Mutations in an antibody Fv modelled against TsaE

The starting design was an antibody Fv that sat with both its heavy and light chains against a loop-rich surface of TsaE, a tRNA threonylcarbamoyladenosine biosynthesis protein from Alphaproteobacteria. Nothing was assayed: all structures and all effects on binding were model predictions.

Target sequence: MDLKKNFQSKSAVNLFLKDFVNYIKAGHCIFLFGDLGVGKTYFSQQIIKSFTSEEFVSSPTYNIVNTYKYNDDVDILHCDLYRLNSYDEVLELGILDNLNKKILLVEWPNFLEKIIKDPIIFKINFGKTNYERDVIINLPKNFTMIEK

Starting design: VH: EVQLQESGPSLVKPSQTLSLTCSVTGDSVTDNVWSWIRKFPGNKLEYMGYIDEDGRTGYHPSLKSRISITRDTSKNQYYLQLNSVTTEDTATYYCARRPLDYWGQGTSVTVSS VL: DIVLTQSPATLSVTPGDSVSLSCRASQSVYNQLHWYQQKSHESPRLLIKYITTSMSGIPSRFSGSGSGTDFTLSINSVETEDFGMYFCQQSMQPIPTFGGGTKLEIK

The predicted pose of the binder on its target:
């Protein structure tokens, strides 16, 4: 099932994501596709901020993985896999361990495409203007969401 | 309206450093991702590298040891520096904004003795 | 790196012919595939983004199709102004790549 959204501002994105995170739970993986500068990190950061009380969420581009605590049992992992050269390097990060206790947010998810079953996929494109975003969200089969 | 304009030398000697400037109007060099691309004789395009909103850079692996992209926010310009050039660096150089919808006119650079 | 292979390298056609230009990716690029036109003495011009989305001002005779690894730019009834180079480009990586290009020339 696909959601198609046109966002004309960051405020519109924030409002949507604040609601969308209510449907995300442990075991979900979110893949973010899109060109550099399109806003993959911004979307990821807003999702993290909506789950947690974190006011400052850093980019994982250089650290590869940033971890945030959602609650006592669930961690949120924000990953940027661009600089990895192989699947073996992804395994060494340990991000695939205990997936049922994690929420994964993955930018540049190429190495995980054939391994993670039924991810939530954000395809983030520039819209008509440089400020607009056209986003296609592919949802897992058992994902329950009331579309607005 | 966004406009980009390349400037710099048209002739550079081998082993020297090629330095180019991109002047940006209608946008800020701190608000988007800014690129250098070159086109070789024979019409092959190569993406050379970028500088992003936060001033972070990324470079083509074949150029990583000799390329530098910087910016001057007060002048609204960003720069290409390519060290130790050879005749194989002869190309037309473009600046462009991601998602590569706005390009400069290009500047032809010949590397020759 | 994701390699984009364009074929044919050269297409020689008469105005009024319809043509298809191929771009094949070495791995899936999802919808992150774009087409550029470059005429002599001009900068590259973005024609079609995200496989099928025409940029403003692009004639309707240009259309894009494909998915995953196989993409096509179609030009219905080529006009004399269409001759030049055509490149595909992927945006799946921070350092994107271009195809080798197809030269569209008059027969």

Numbering is sequential along each chain, and antibody residues are marked heavy or light. Heavy Val33, Tyr50 and Arg98 gathered around target Leu36, and the arginine also formed a salt bridge with target Asp35. Light Pro94 rested against target Tyr82 and Trp108. Light Tyr30, Gln32, Lys49 and Tyr50 lined the target segment from Lys123 to Gly127. Each round mutated the current lead, the best design up to that point, and was compared with it.

Round 1. Heavy R98Q with light N31D ranked better than the starting design. In CDR-H3, heavy Gln98 gave up the salt bridge to target Asp35 but stayed against target Leu36 and hydrogen-bonded to its backbone. Target Asp35 found a new partner in light Tyr50. In CDR-L1, light Asn31 had only grazed target Lys123 and Asn125, whereas the aspartate hydrogen-bonded to Asn125. The new bonds may have outweighed the lost salt bridge, though neither mutation was tested alone. Both entered the current lead.

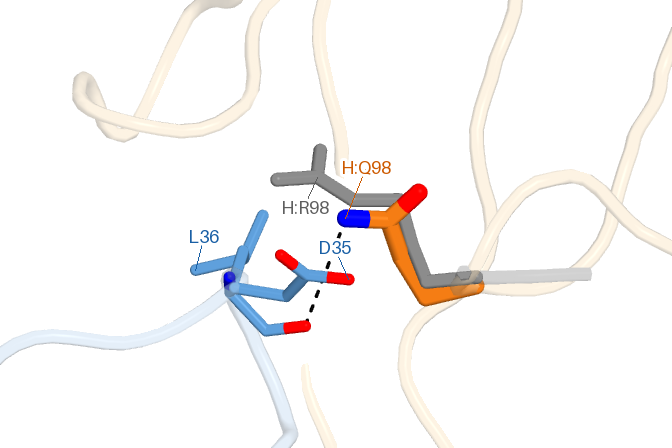
Heavy R98Q beside target Asp35 and Leu36, with the old side chain in gray, the new one in orange and target residues in blue. Only one of the repeated predictions is pictured each time, with dashes for its possible hydrogen bonds; the description keeps to bonds found in a majority of the models.

Round 2. With light Y50L and S91D, computed binding went down sharply. Both original residues had lain against target Asp35 and hydrogen-bonded to it, and light Tyr50 had also bonded to the backbone of target Phe126. The variant could not be placed reliably, so its contacts were unknown. Leucine has no hydroxyl to donate a bond, and an aspartate would probably repel target Asp35, so either mutation could have done the damage. Neither was kept.

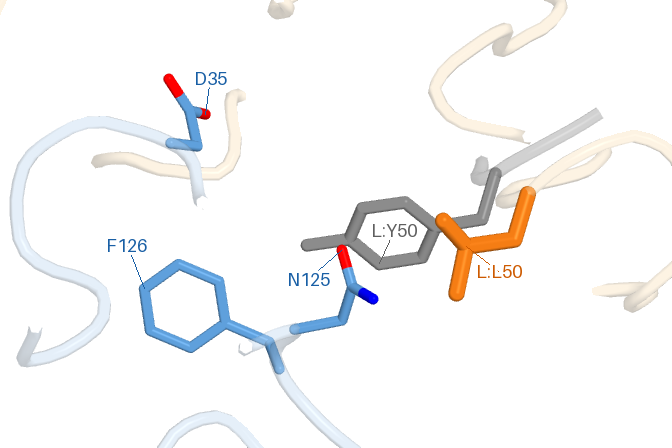
Light Y50L with target Asp35, Asn125 and Phe126.

Round 3. Heavy R56Q and light P94R left the ranking essentially unchanged. Heavy Gln56 leaned on target Tyr62 as the arginine had. In CDR-L3, light Arg94 preserved the proline's contacts with target Tyr82 and Trp108 and added a salt bridge to target Asp80, while the backbone of light Ile95 gained a hydrogen bond to target Tyr82. The contacts did not explain why these additions brought no net benefit. The current lead stood.

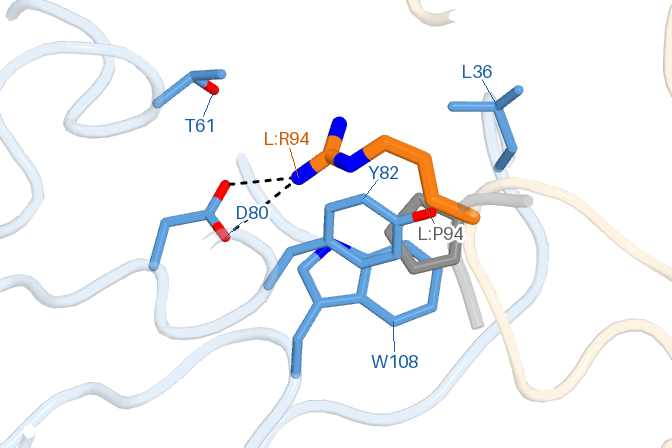
Light P94R near target Asp80, Tyr82 and Trp108.

Round 4. Heavy G58D, light Q32N and light P94R together made the modelled interaction stronger. Light Arg94 again paired with target Asp80, and its backbone bonded to target Tyr82. Shortening light Gln32 to asparagine moved its hydrogen bond from target Asn125 to Lys123, and light Asp31 gained a salt bridge to the same lysine. Heavy Asp58 made marginal contact with target Tyr82 and Arg83, where glycine had made no lasting contact. Better charge pairing plausibly accounted for the gain, but no single mutation could be credited. All three were carried forward.

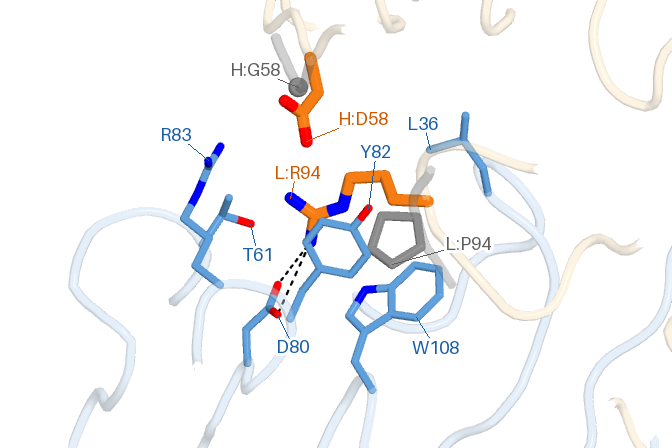
Light P94R and heavy G58D with target Asp80, Tyr82, Arg83 and Trp108.

Round 5. The combination of heavy N32S and light D31E ranked worse. Light Asp31 had held a salt bridge to target Lys123 and a hydrogen bond to target Asn125; glutamate merely brushed both, and light Asn32 also lost its bond to the lysine. Heavy Ser32 gave up only a faint contact with target Asn130. Because glutamate retained the negative charge, its extra length was the likelier problem, although the heavy mutation could have contributed. Both were discarded.

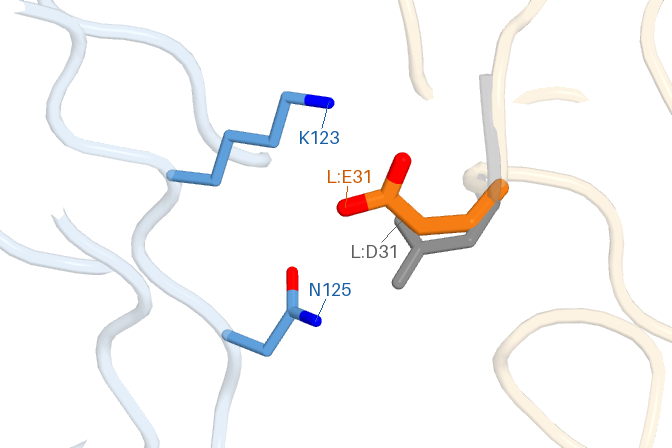
Light D31E next to target Lys123 and Asn125.

Round 6. When light D31N and R94P restored two starting residues, the modelled interaction became much weaker. The salt bridges to target Lys123 and Asp80 disappeared, as did the hydrogen bonds from light residue 31 to target Asn125 and from light Asn32 to target Lys123. Proline still lay against target Tyr82 and Trp108, suggesting that this packing could not replace the polar contacts. The cost of each reversion was not separable, and the current lead was retained.

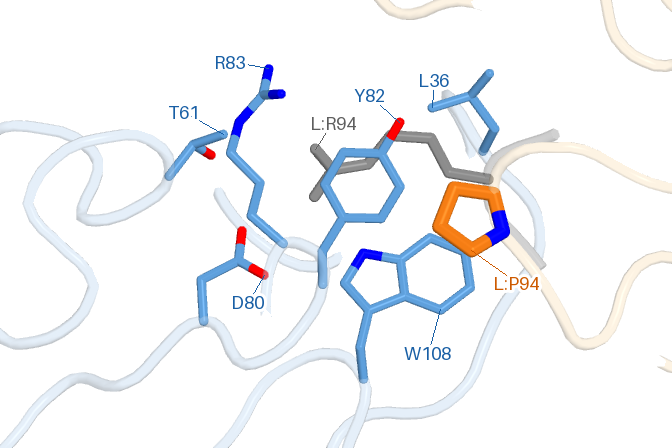
Light R94P among target Asp80, Tyr82, Arg83 and Trp108.

Round 7. With heavy N32Y and light Y30W, computed binding went up. In the current lead, light Tyr30 had hydrogen-bonded to target Glu113; tryptophan instead settled against target Phe33 and Lys123. Its larger ring system may suit a surface formed by a phenyl ring and the aliphatic part of a lysine. Heavy Tyr32, like the asparagine before it, only skimmed target Asn130. The visible change was thus on the light chain, although that mutation was not isolated. Both joined the current lead.

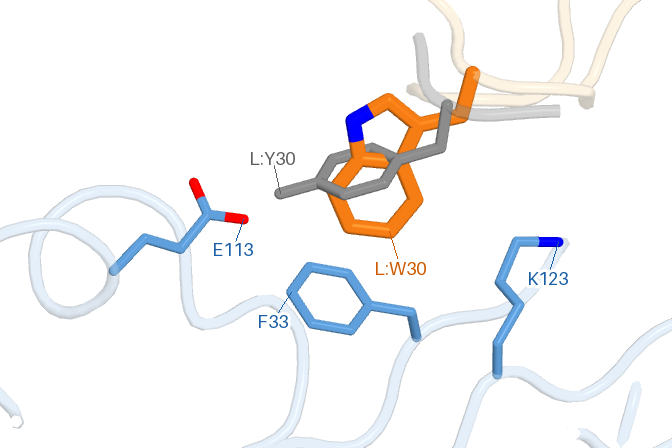
Light Y30W with target Phe33, Glu113 and Lys123.

Round 8. Heavy V33H paired with light I95M weakened the modelled interaction. Histidine kept the valine's contact with target Leu36 and extended to target Gly37, and light Arg94 also reached that leucine. However, two backbone hydrogen bonds were lost, from light residue 95 to target Tyr82 and from heavy Thr57 to target Tyr62. Replacing two beta-branched residues may have shifted the loops at a cost the added packing did not repay. The pair was dropped.

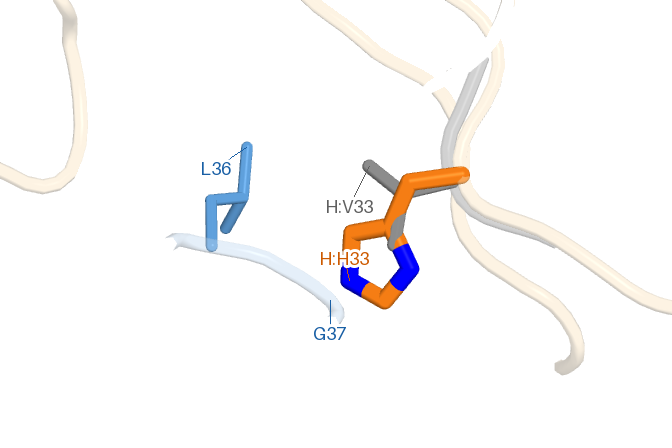
Heavy V33H beside target Leu36 and Gly37.

Round 9. A variant carrying light K49E, S91T and R94T ranked far worse. No dependable pose emerged, leaving only the former contacts to interpret. Light Lys49, a framework residue, had bonded to the backbone of target Gly127, light Ser91 to target Asp35, and light Arg94 to target Asp80. Glutamate cannot donate the first bond, threonine might crowd the second, and threonine cannot form the arginine's salt bridge. Any of these could have mattered, and none of the mutations was adopted.

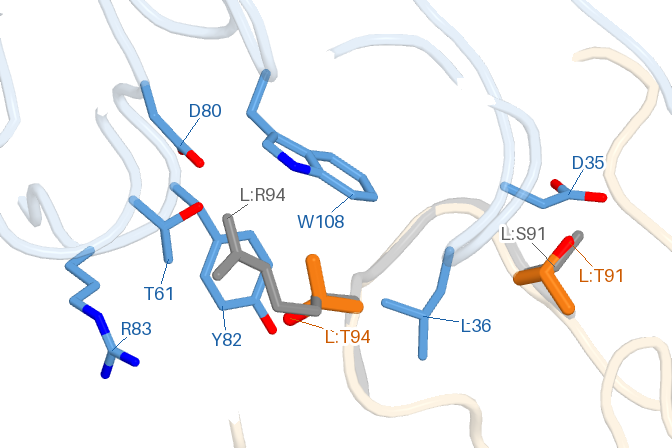
Light R94T and S91T, with the variant laid onto the earlier design's pose, near target Asp35, Asp80, Tyr82 and Trp108.

Round 10. After heavy D54E and R56K, computed binding stayed about level. In CDR-H2, heavy Asp54 had lacked a stable contact, whereas glutamate hydrogen-bonded to target Gln45 and the backbone of target Ser59. Heavy Lys56 remained against target Tyr62 and bonded to target Ser58 and the Ser59 backbone. These polar contacts may have only repaid the cost of displacing water. The current lead did not change.

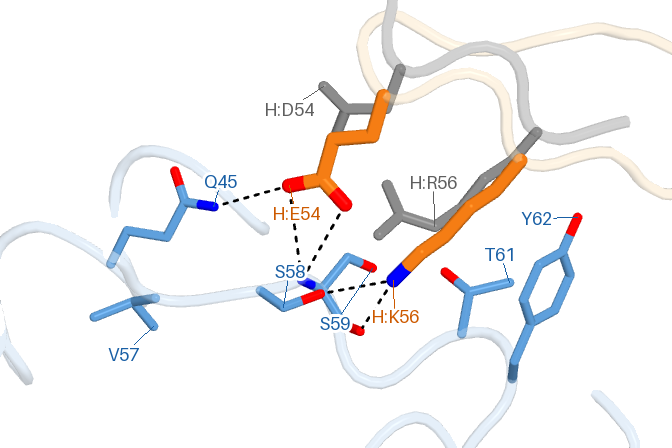
Heavy R56K and D54E with target Gln45, Ser58, Ser59 and Tyr62.

Round 11. Heavy D54E and R56K, now joined by light Q93S, ranked about the same as the current lead. Both new heavy residues bonded to the backbone of target Ser59, but the bonds to target Gln45 and Ser58 did not recur, suggesting that they were not firmly set. Light residue 93 stayed at the fringe of target Tyr82 and Trp108 as either glutamine or serine. The variant was set aside.

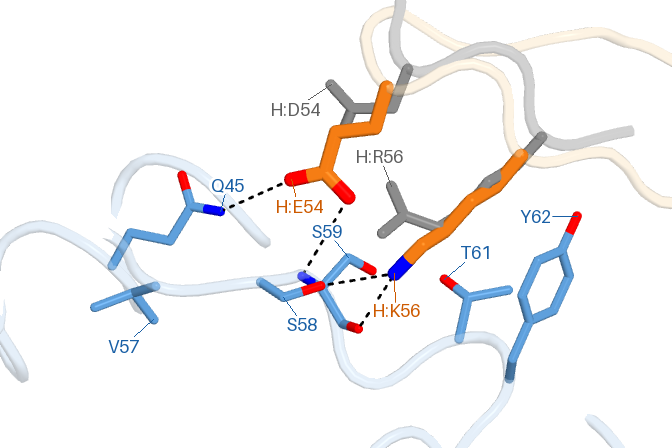
Heavy R56K and D54E near target Gln45, Ser59 and Tyr62.

Round 12. Combining heavy D54E and R56K with light P96S made no appreciable difference to the modelled interaction. Heavy Lys56 again met target Tyr62 and the Ser59 backbone, while heavy Glu54 scarcely reached that serine. Neither proline nor serine at light position 96 engaged the target consistently, which fitted the neutral result. Nothing was carried forward.

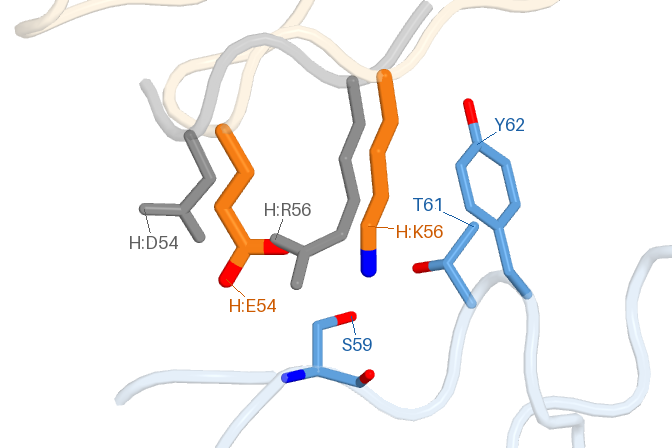
Heavy R56K and D54E alongside target Ser59, Thr61 and Tyr62.

Round 13. Heavy P99Y with light Y50F and I95V sent computed binding steeply down. The variant's position on the target was too uncertain to assign contacts. Phenylalanine kept the ring of light Tyr50 but lacked the hydroxyl available for bonding to target Asp35 and the Phe126 backbone. A bulky tyrosine may also have fitted poorly where heavy Pro99 met target Phe126, and valine may have disturbed the backbone bond from light Ile95 to target Tyr82. The causes could not be separated, and all three were rejected.

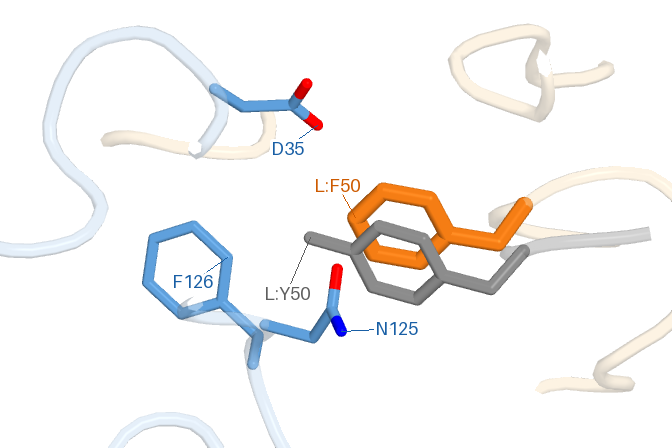
Light Y50F with target Asp35, Asn125 and Phe126.

Round 14. With heavy Y50G and light Y50E, the modelled interaction got far weaker, and no trustworthy placement was found. Glycine removed the ring that had covered target Leu36. Glutamate replaced the ring lying against target Asp35, Asn125 and Phe126 with a charge likely to repel the aspartate. Either change could explain the loss, and the current lead was kept.

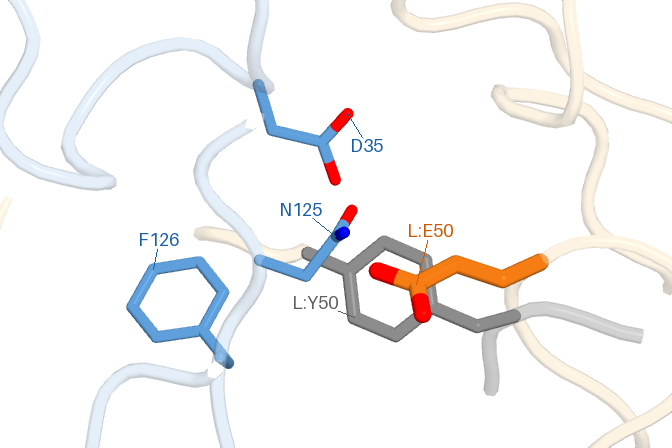
Light Y50E beside target Asp35, Asn125 and Phe126.

The best design overall came from round 7. It carried heavy N32Y, G58D and R98Q and light Y30W, N31D, Q32N and P94R. It ranked far better than the start, and its interface was predicted with moderate confidence.

Final design: VH: EVQLQESGPSLVKPSQTLSLTCSVTGDSVTDYVWSWIRKFPGNKLEYMGYIDEDGRTDYHPSLKSRISITRDTSKNQYYLQLNSVTTEDTATYYCARQPLDYWGQGTSVTVSS VL: DIVLTQSPATLSVTPGDSVSLSCRASQSVWDNLHWYQQKSHESPRLLIKYITTSMSGIPSRFSGSGSGTDFTLSINSVETEDFGMYFCQQSMQRIPTFGGGTKLEIK

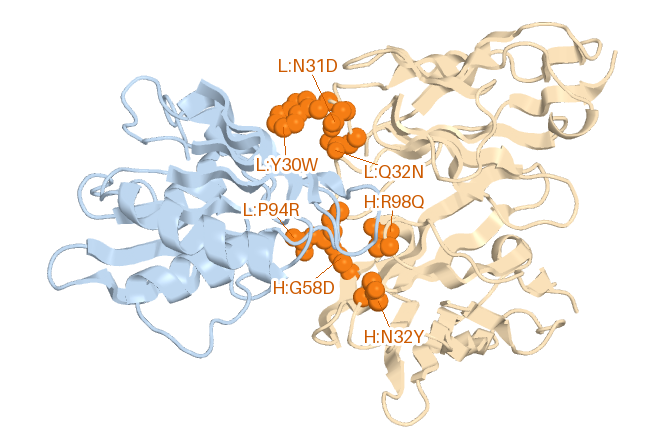
The whole final complex, with the target in pale blue, the antibody in pale orange and side chains that differ from the start as orange spheres.

Against this target, the predictions favored neutral hydrogen-bond donors at target Asp35, supplied by light Tyr50 and Ser91, and close packing around target Leu36 from heavy Val33, Tyr50 and Gln98. Heavy Pro99 and light Lys49 held target Phe126 and Gly127. Around target Phe33, Lys123 and Asn125, the preferred set was a large aromatic at light 30, a short acid at light 31 and a short amide at light 32. Light Arg94 complemented target Asp80 while covering target Tyr82 and Trp108. It also lay near the like charge of target Arg83, which heavy Asp58 salt-bridged in the final model.

Since the mutations came in groups, the changes to avoid were inferred. The predictions disfavored every variant that replaced light Tyr50 or Ser91, lengthened or neutralized light Asp31, or removed light Arg94, as well as the one that replaced heavy Val33 and light Ile95 together. Extra hydrogen bonds around target Ser59 brought no predicted gain.